Mutating an antibody Fv against ferrous iron transport protein A

The target is ferrous iron transport protein A from a Planctomycetaceae bacterium: MFPLESLRSGETGRVVDVDGQLDLVQRLQELGLRLGATVQMLRSGSPLLIAIDGQRLSFRPDQRAMVLVEPAV

The starting Fv, numbered sequentially along each chain, is: VH: EVQLLESGGGLVQPGGSLRLSCAASGFNFSDRIMSWVRQAPGKGLEWVSAISDDGGSTYYADSVKGRFTISRDNSKNTLYLQMNSLRAEDTAVYYCVKVTNPNRPGSPEVLVSWGRGTTVTVSS VL: QSVLTQPPSVSEAPGQRVTIACSGSSSNTGYRYISWYQQLPGKAPTLLIYYDSYRASGVSDRFSGSKSGTSASLAISGLQSEDEADYYCAASDSSTSSTVFGGGTKVTVL

Predicted complex (target, then binder):
Amino acid sequence: MFPLESLRSGETGRVVDVDGQLDLVQRLQELGLRLGATVQMLRSGSPLLIAIDGQRLSFRPDQRAMVLVEPAV
Amino acid sequence: EVQLLESGGGLVQPGGSLRLSCAASGFNFSDRIMSWVRQAPGKGLEWVSAISDDGGSTYYADSVKGRFTISRDNSKNTLYLQMNSLRAEDTAVYYCVKVTNPNRPGSPEVLVSWGRGTTVTVSS
Amino acid sequence: QSVLTQPPSVSEAPGQRVTIACSGSSSNTGYRYISWYQQLPGKAPTLLIYYDSYRASGVSDRFSGSKSGTSASLAISGLQSEDEADYYCAASDSSTSSTVFGGGTKVTVL
């Protein structure tokens, strides 16, 4: 397992933990970034762009949260 | 922002007791494992104890087992360490630590955030 | 029993590269993932590296971690005076839900 930001463009991961500032974690989970969610990296970097359940989410990982993923098929 | 503020350290004689507290803020305290790590003067880091998110499981280093009790109050966002039968070798700075690990069996613990520490001195 | 061995000290000139070894001594299951902590003089430790090689948020890319078998390494490139600190490796022992620290390494910038 590894940080979300380590995915390369086009790679897919499954979320295994979301930890960080309280309000940021709550906001990310409300947008679909939660345990078991499948995430595709669309553009790596800062900010990064990901797809979750057909929605796009952008954020800067260095100040937000530690999001851990495992490889998904 | 994550904050961990330890208190309750002080000078105590051998055989005495102290209770350490750690006030936590800026994260969801009730869903995180918490830990105590200590550092004797001029020495390295020593893991002391850990407690599960709901308080149902507790873990101790052999050096403190039977003398120290870790606990938490999730309604107050507070971690505790009750230290009994104190010895000179318990003299150290005690750090409150927020732990992150994936919710998977056998996942390693990462000591993500550390408090500033509180000093315990056990001396005659 | 899981013991992590680090050299007590290392030193190098500014701008050079220093490497700190962290070796497991007896248990293969307790050393699957290594983390590294920096402790500046008079300060609390802070997380540098987790899961063998990933930098914590805000950590300079001059710091790198690696692991091969039961041996792990922290490298500091472009050594600067602010890197003078104690550095600790750690491993979680999944069988006992505990953390084992190495003895620490003092880095001196000459």

All structures and outcomes here are a model's predictions, plausible but untested by experiment.

Q: The starting Fv is the first baseline. Its VH Arg104 touches target Met1 and pairs with Glu70, while VL Tyr54 rests against target Phe2, Pro3 and Ser6. How does VH R104K + VL Y54F fare?

A: It ranks better and becomes the baseline. VH Lys104 keeps the salt bridge, VL Phe54 keeps the same neighbours, and VH Asn101 gains a backbone hydrogen bond to target Asp17. The tyrosine hydroxyl seems dispensable on this largely nonpolar patch, though neither mutation can be credited alone.

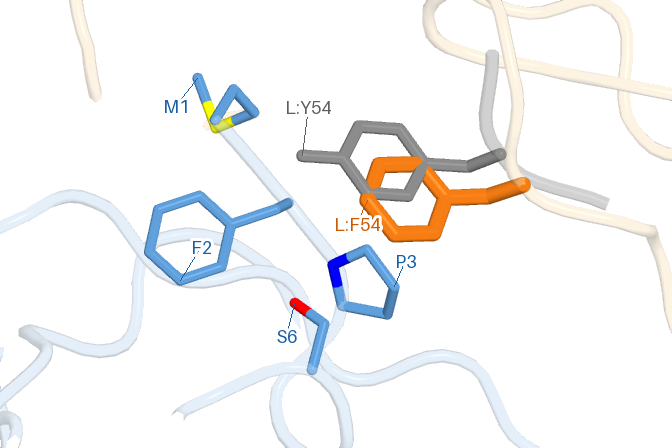
VL Y54F, with the old side chain gray, the new one orange, and target Met1, Phe2, Pro3 and Ser6 blue. Only one of the repeated predictions is pictured each time, with dashes for its possible hydrogen bonds; the text counts only contacts that most of the models share.

Q: VH Lys104 contacts target Met1 and Glu70, whereas VL Ile34 and Ser92 have no lasting contact. What follows from VH K104R + VL I34V + VL S92W?

A: This mutant ranks worse and is dropped. VH Arg104 reaches only target Met1, and backbone hydrogen bonds from CDR-H3 to target Val16 and Asp17 disappear. Those losses may outweigh new bonds to target Val18 and Asp19.

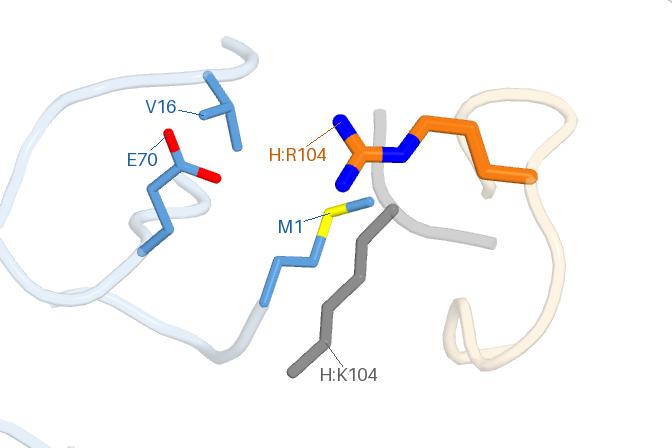
VH K104R near target Met1, Val16 and Glu70, with the old binder overlaid on the new pose.

Q: VH Asn101 bonds to target Asp17, VH Pro102 lies against target Met1 and Val16, and VL Tyr50 meets target Met66. What about VH N101D + VH P102S + VL Y50T?

A: It ranks far worse, so the baseline stands. The model cannot place it reliably. Possible causes are an acid beside target Asp17 and the removal of rings that cover hydrophobic surface.

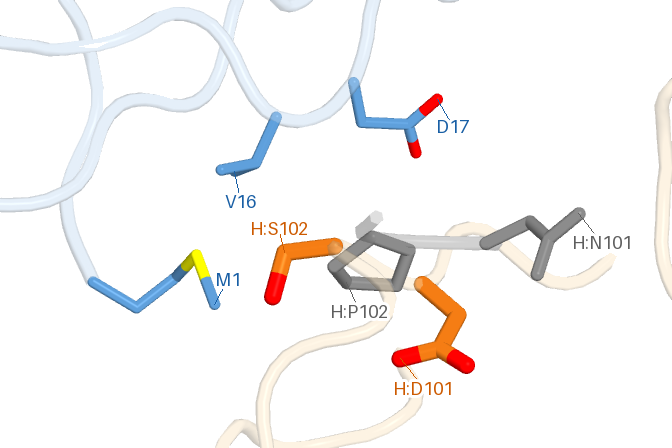
VH N101D + P102S overlaid on the earlier pose, with target Met1, Val16 and Asp17.

Q: Neither VH Asp31 nor VH Ile33 consistently touches the target. Does VH D31S + I33A matter?

A: Yes, the mutant ranks far worse, has no dependable pose and is discarded. Contacts do not explain this, but these residues flank VH Arg32 and may help aim it at target Asp17 and Asp19.

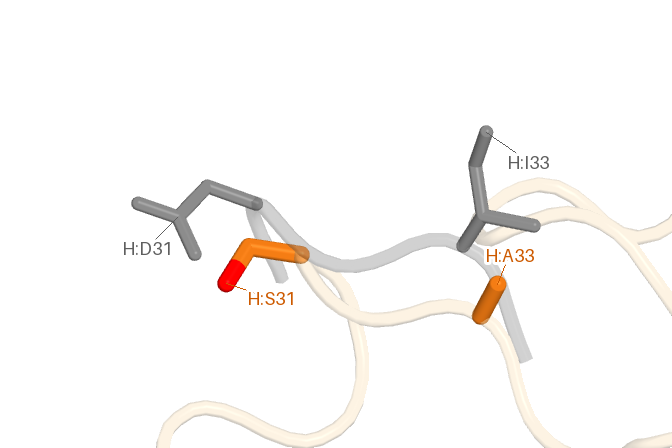
A close-up of VH D31S + I33A.

Q: VH Gly26 and Asn101 bond through their backbones to target Leu22 and Asp17, respectively, and VH Val110 has no stable contact. How does VH G26S + N101G + V110I compare?

A: It ranks better, and all three mutations carry forward. VH Gly101 keeps the Asp17 bond, VH Ser26 only grazes target Gly20 to Leu22, and VH Ile110 brushes target Met66 and Leu68. VH Thr100 now bonds to target Asp19 and VH Pro108 meets target Met1, while VH Asn103 and Lys104 release target Val16 and Met1. CDR-H3 may be settling into a better fit.

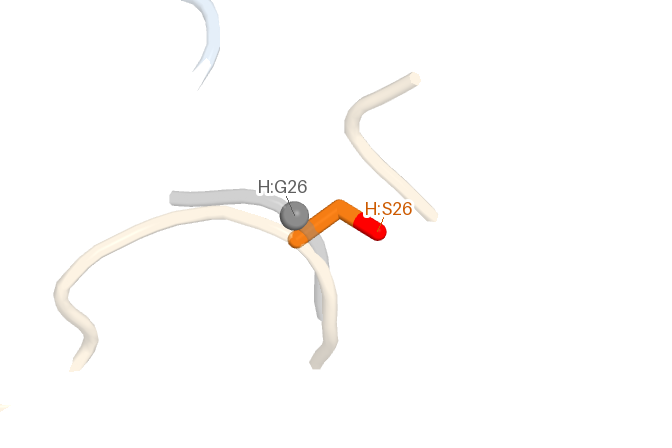
A close-up of VH G26S.

Q: VL Tyr33 hydrogen-bonds to the backbone of target Met1, and VL Phe54 covers target Phe2, Pro3 and Ser6. What does VL Y33N + F54K do?

A: The result ranks far worse and is set aside. No reliable pose emerges, perhaps because a charged, flexible lysine is a poor substitute for a ring against target Phe2 and Pro3.

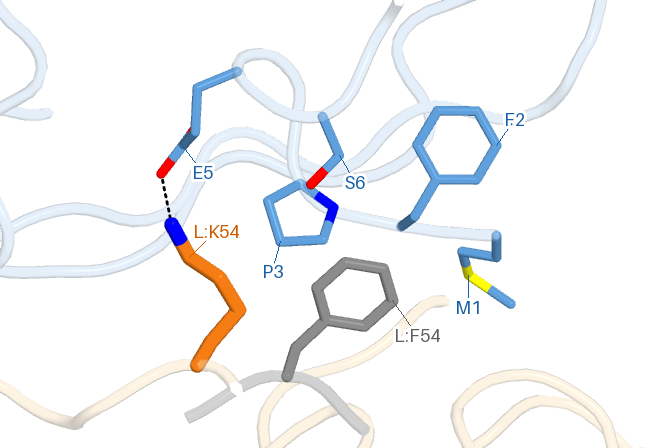
VL F54K with target Met1, Phe2, Pro3, Glu5 and Ser6.

Q: VL Tyr50 leans on target Pro3 and Met66, and VL Phe54 on target Phe2, Pro3 and Ser6. Where does VL Y50F + F54D land?

A: It ranks far worse, with its placement uncertain, and the baseline holds. Burying a carboxylate on a nonpolar patch is probably costly, although the hydroxyl lost at VL 50 could also contribute.

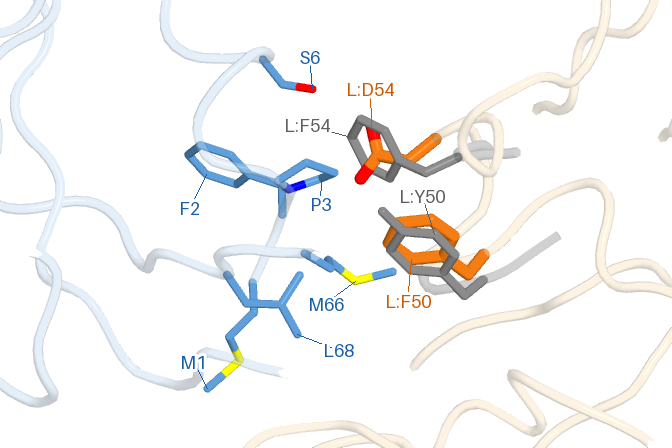
VL Y50F + F54D with target residues including Phe2, Pro3, Ser6 and Met66.

Q: VH Phe27 lightly contacts target Gly20 and Leu22, as VH Val112 does target Asp19 and Met66. What happens with VH F27Q + V112I?

A: The mutant ranks far worse and is not kept. It has no trustworthy pose, which such faint contacts hardly explain. VH Phe27 may instead support the shape of CDR-H1.

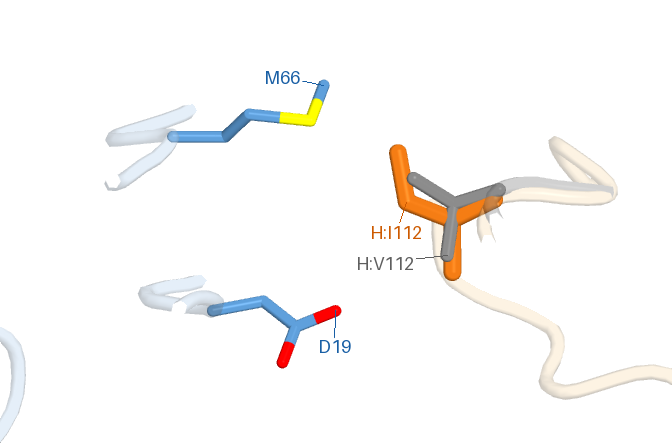
VH V112I overlaid on the earlier pose, with target Asp19 and Met66.

Q: VH Phe27 skims target Gly20 and Leu22, VH Gly101 bonds to target Asp17, and VL Phe54 covers the target's Phe2 patch. How does VH F27I + VH G101L + VL F54R rank?

A: Far worse, leaving the baseline unchanged. Without a credible pose the cause is uncertain, but charge at VL 54 is again suspect, and leucine could crowd CDR-H3.

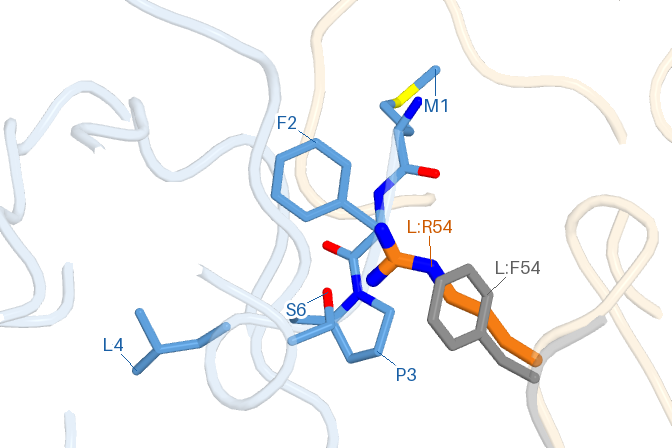
VL F54R overlaid on the earlier pose, with target Met1 to Leu4 and Ser6.

Q: VH Pro102 sits against target Met1 and Val16, while VL Ser57 touches target Gln63 and bonds to its backbone. What comes of VH P102L + VL S57Y?

A: It ranks far worse and is dropped. VH Leu102 keeps the same partners, and VL Tyr57 spreads over target Asp62 to Arg64 but loses the hydrogen bond. The bonds from VH Gly101 and VL Tyr33 vanish too, suggesting that extra bulk cannot replace well-aligned polar contacts.

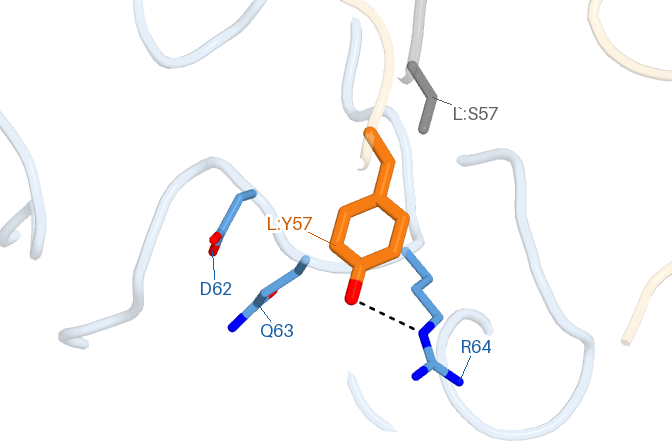
VL S57Y with target Asp62, Gln63 and Arg64.

Q: VH Ser26 grazes target Gly20 to Leu22, and VL Tyr33 bonds to target Met1. What is the effect of VH S26F + VL Y33S?

A: The ranking is about level, so the baseline stays. VL Ser33 loses the bond, but VH Phe26 bonds backbone to backbone with target Leu22, and VL Tyr51 reaches target Phe2. Gains and losses may cancel. VL Tyr33 thus looks replaceable, which points toward F54K as the problem in VL Y33N + F54K.

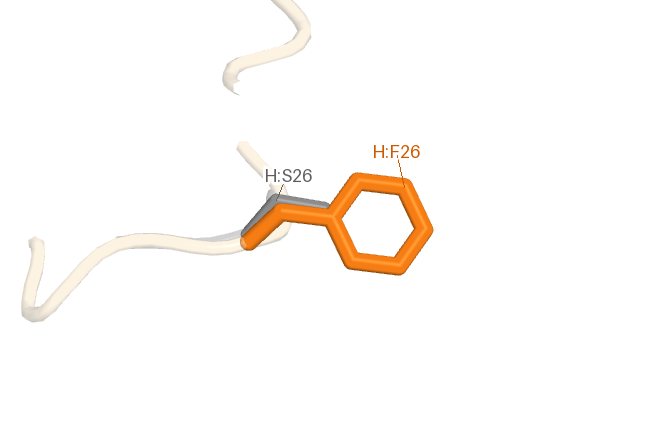
A close-up of VH S26F.

Q: VH Ser26 skims the target's Leu22 region, VH Ile110 brushes target Met66 and Leu68, and VL Tyr51 presses on target Met1 and Leu68. How does VH S26G + VH I110E + VL Y51R do?

A: This mutant ranks far worse and is discarded. Its position cannot be modelled with confidence, plausibly because the new charges would face methionine and leucine side chains.

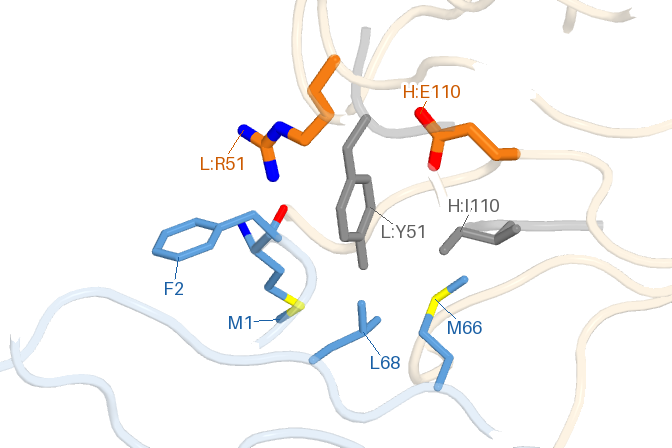
VL Y51R + VH I110E with target Met1, Phe2, Met66 and Leu68.

Q: VH Pro108 touches target Met1, and VL Thr29 has no lasting contact. What does VH P108I + VL T29I bring?

A: It ranks better and takes over as the baseline. Neither isoleucine steadily touches the target, though VL Tyr51 gains contact with target Phe2. The benefit may be indirect, through loop shape.

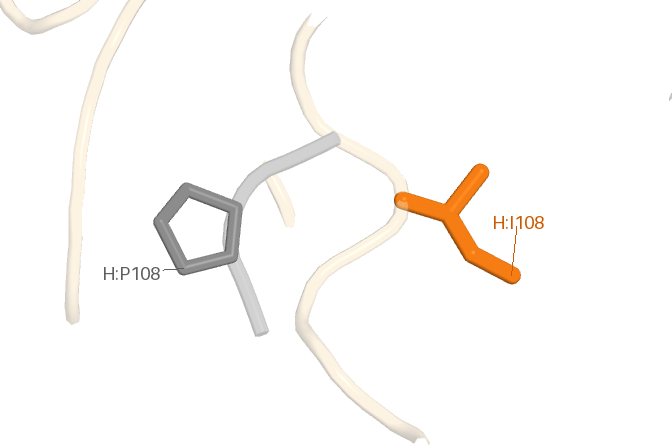
VH P108I, with the old binder overlaid on the new pose.

Q: In this baseline, VH Ile33, VH Lys104 and VL Ser97 all lack stable target contacts. What about VH I33A + VH K104R + VL S97N?

A: It ranks far worse and is not adopted, even though VH Arg104 forms a salt bridge with target Glu70. Contacts leave the drop unexplained. Both VH mutations also appear in earlier mutants that rank worse, but neither is tested alone.

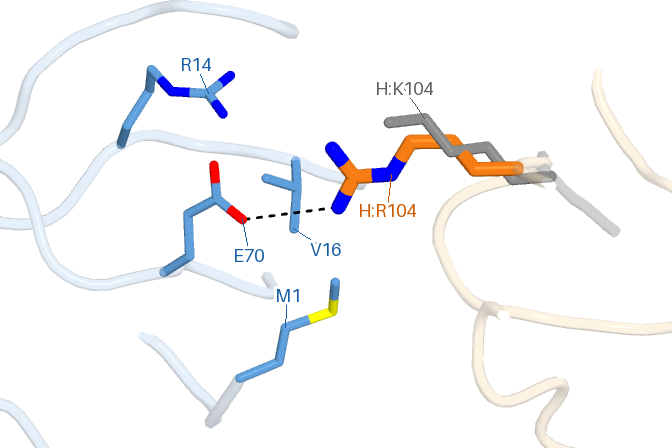
VH K104R with target Met1, Arg14, Val16 and Glu70.

Q: VH Ser26 now bonds backbone to backbone with target Leu22, VH Gly101 bonds to target Asp17, and VL Phe54 covers target Phe2, Pro3 and Ser6. How does VH S26G + VH G101N + VL F54Y compare?

A: It ranks far worse, yields no reliable pose and leaves the baseline in place. All three are starting residues that originally fit in the complex, so their effect probably depends on the surrounding mutations.

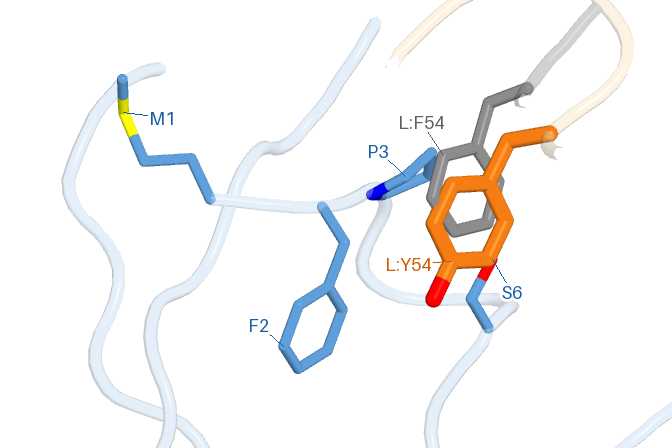
VL F54Y with target Met1, Phe2, Pro3 and Ser6.

The best design carries VH G26S + N101G + R104K + P108I + V110I and VL T29I + Y54F. It ranks far better than the start, and its interface is predicted with moderate confidence.

Its sequence is: VH: EVQLLESGGGLVQPGGSLRLSCAASSFNFSDRIMSWVRQAPGKGLEWVSAISDDGGSTYYADSVKGRFTISRDNSKNTLYLQMNSLRAEDTAVYYCVKVTGPNKPGSIEILVSWGRGTTVTVSS VL: QSVLTQPPSVSEAPGQRVTIACSGSSSNIGYRYISWYQQLPGKAPTLLIYYDSFRASGVSDRFSGSKSGTSASLAISGLQSEDEADYYCAASDSSTSSTVFGGGTKVTVL

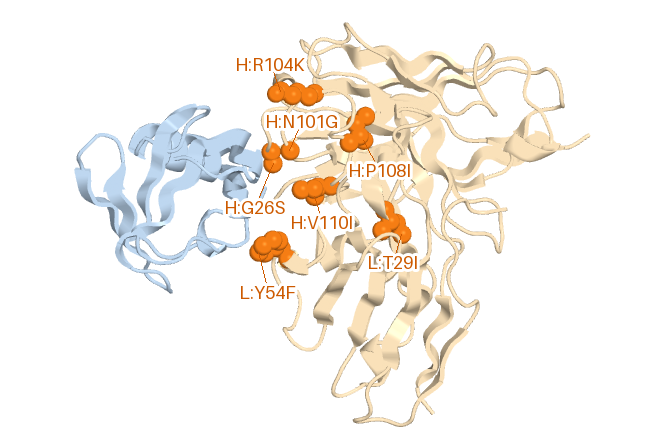
The final complex, with the target pale blue, the binder pale orange and side chains that differ from the start as orange spheres.

Along the target's acidic strand, the predictions favor positive and polar partners: VH Arg32 for target Asp17 and Asp19, and VH Lys98 and Thr100 for target Asp19. Backbone hydrogen bonds join VH Gly101 to target Asp17, VH Ser26 to target Leu22, and the small VL Ser57 and Gly58 to target Gln63.

Over the target's hydrophobic Met1, Phe2, Pro3, Val16, Met66 and Leu68, they favor rings: VH Pro102 and VL Tyr50, Tyr51 and Phe54. Judging from combined mutations, they disfavor charge at VL 51, VL 54 or VH 110, bulk at VL 57, and replacing VH Pro102, Phe27 or Ile33, although the last two make little or no contact with the target.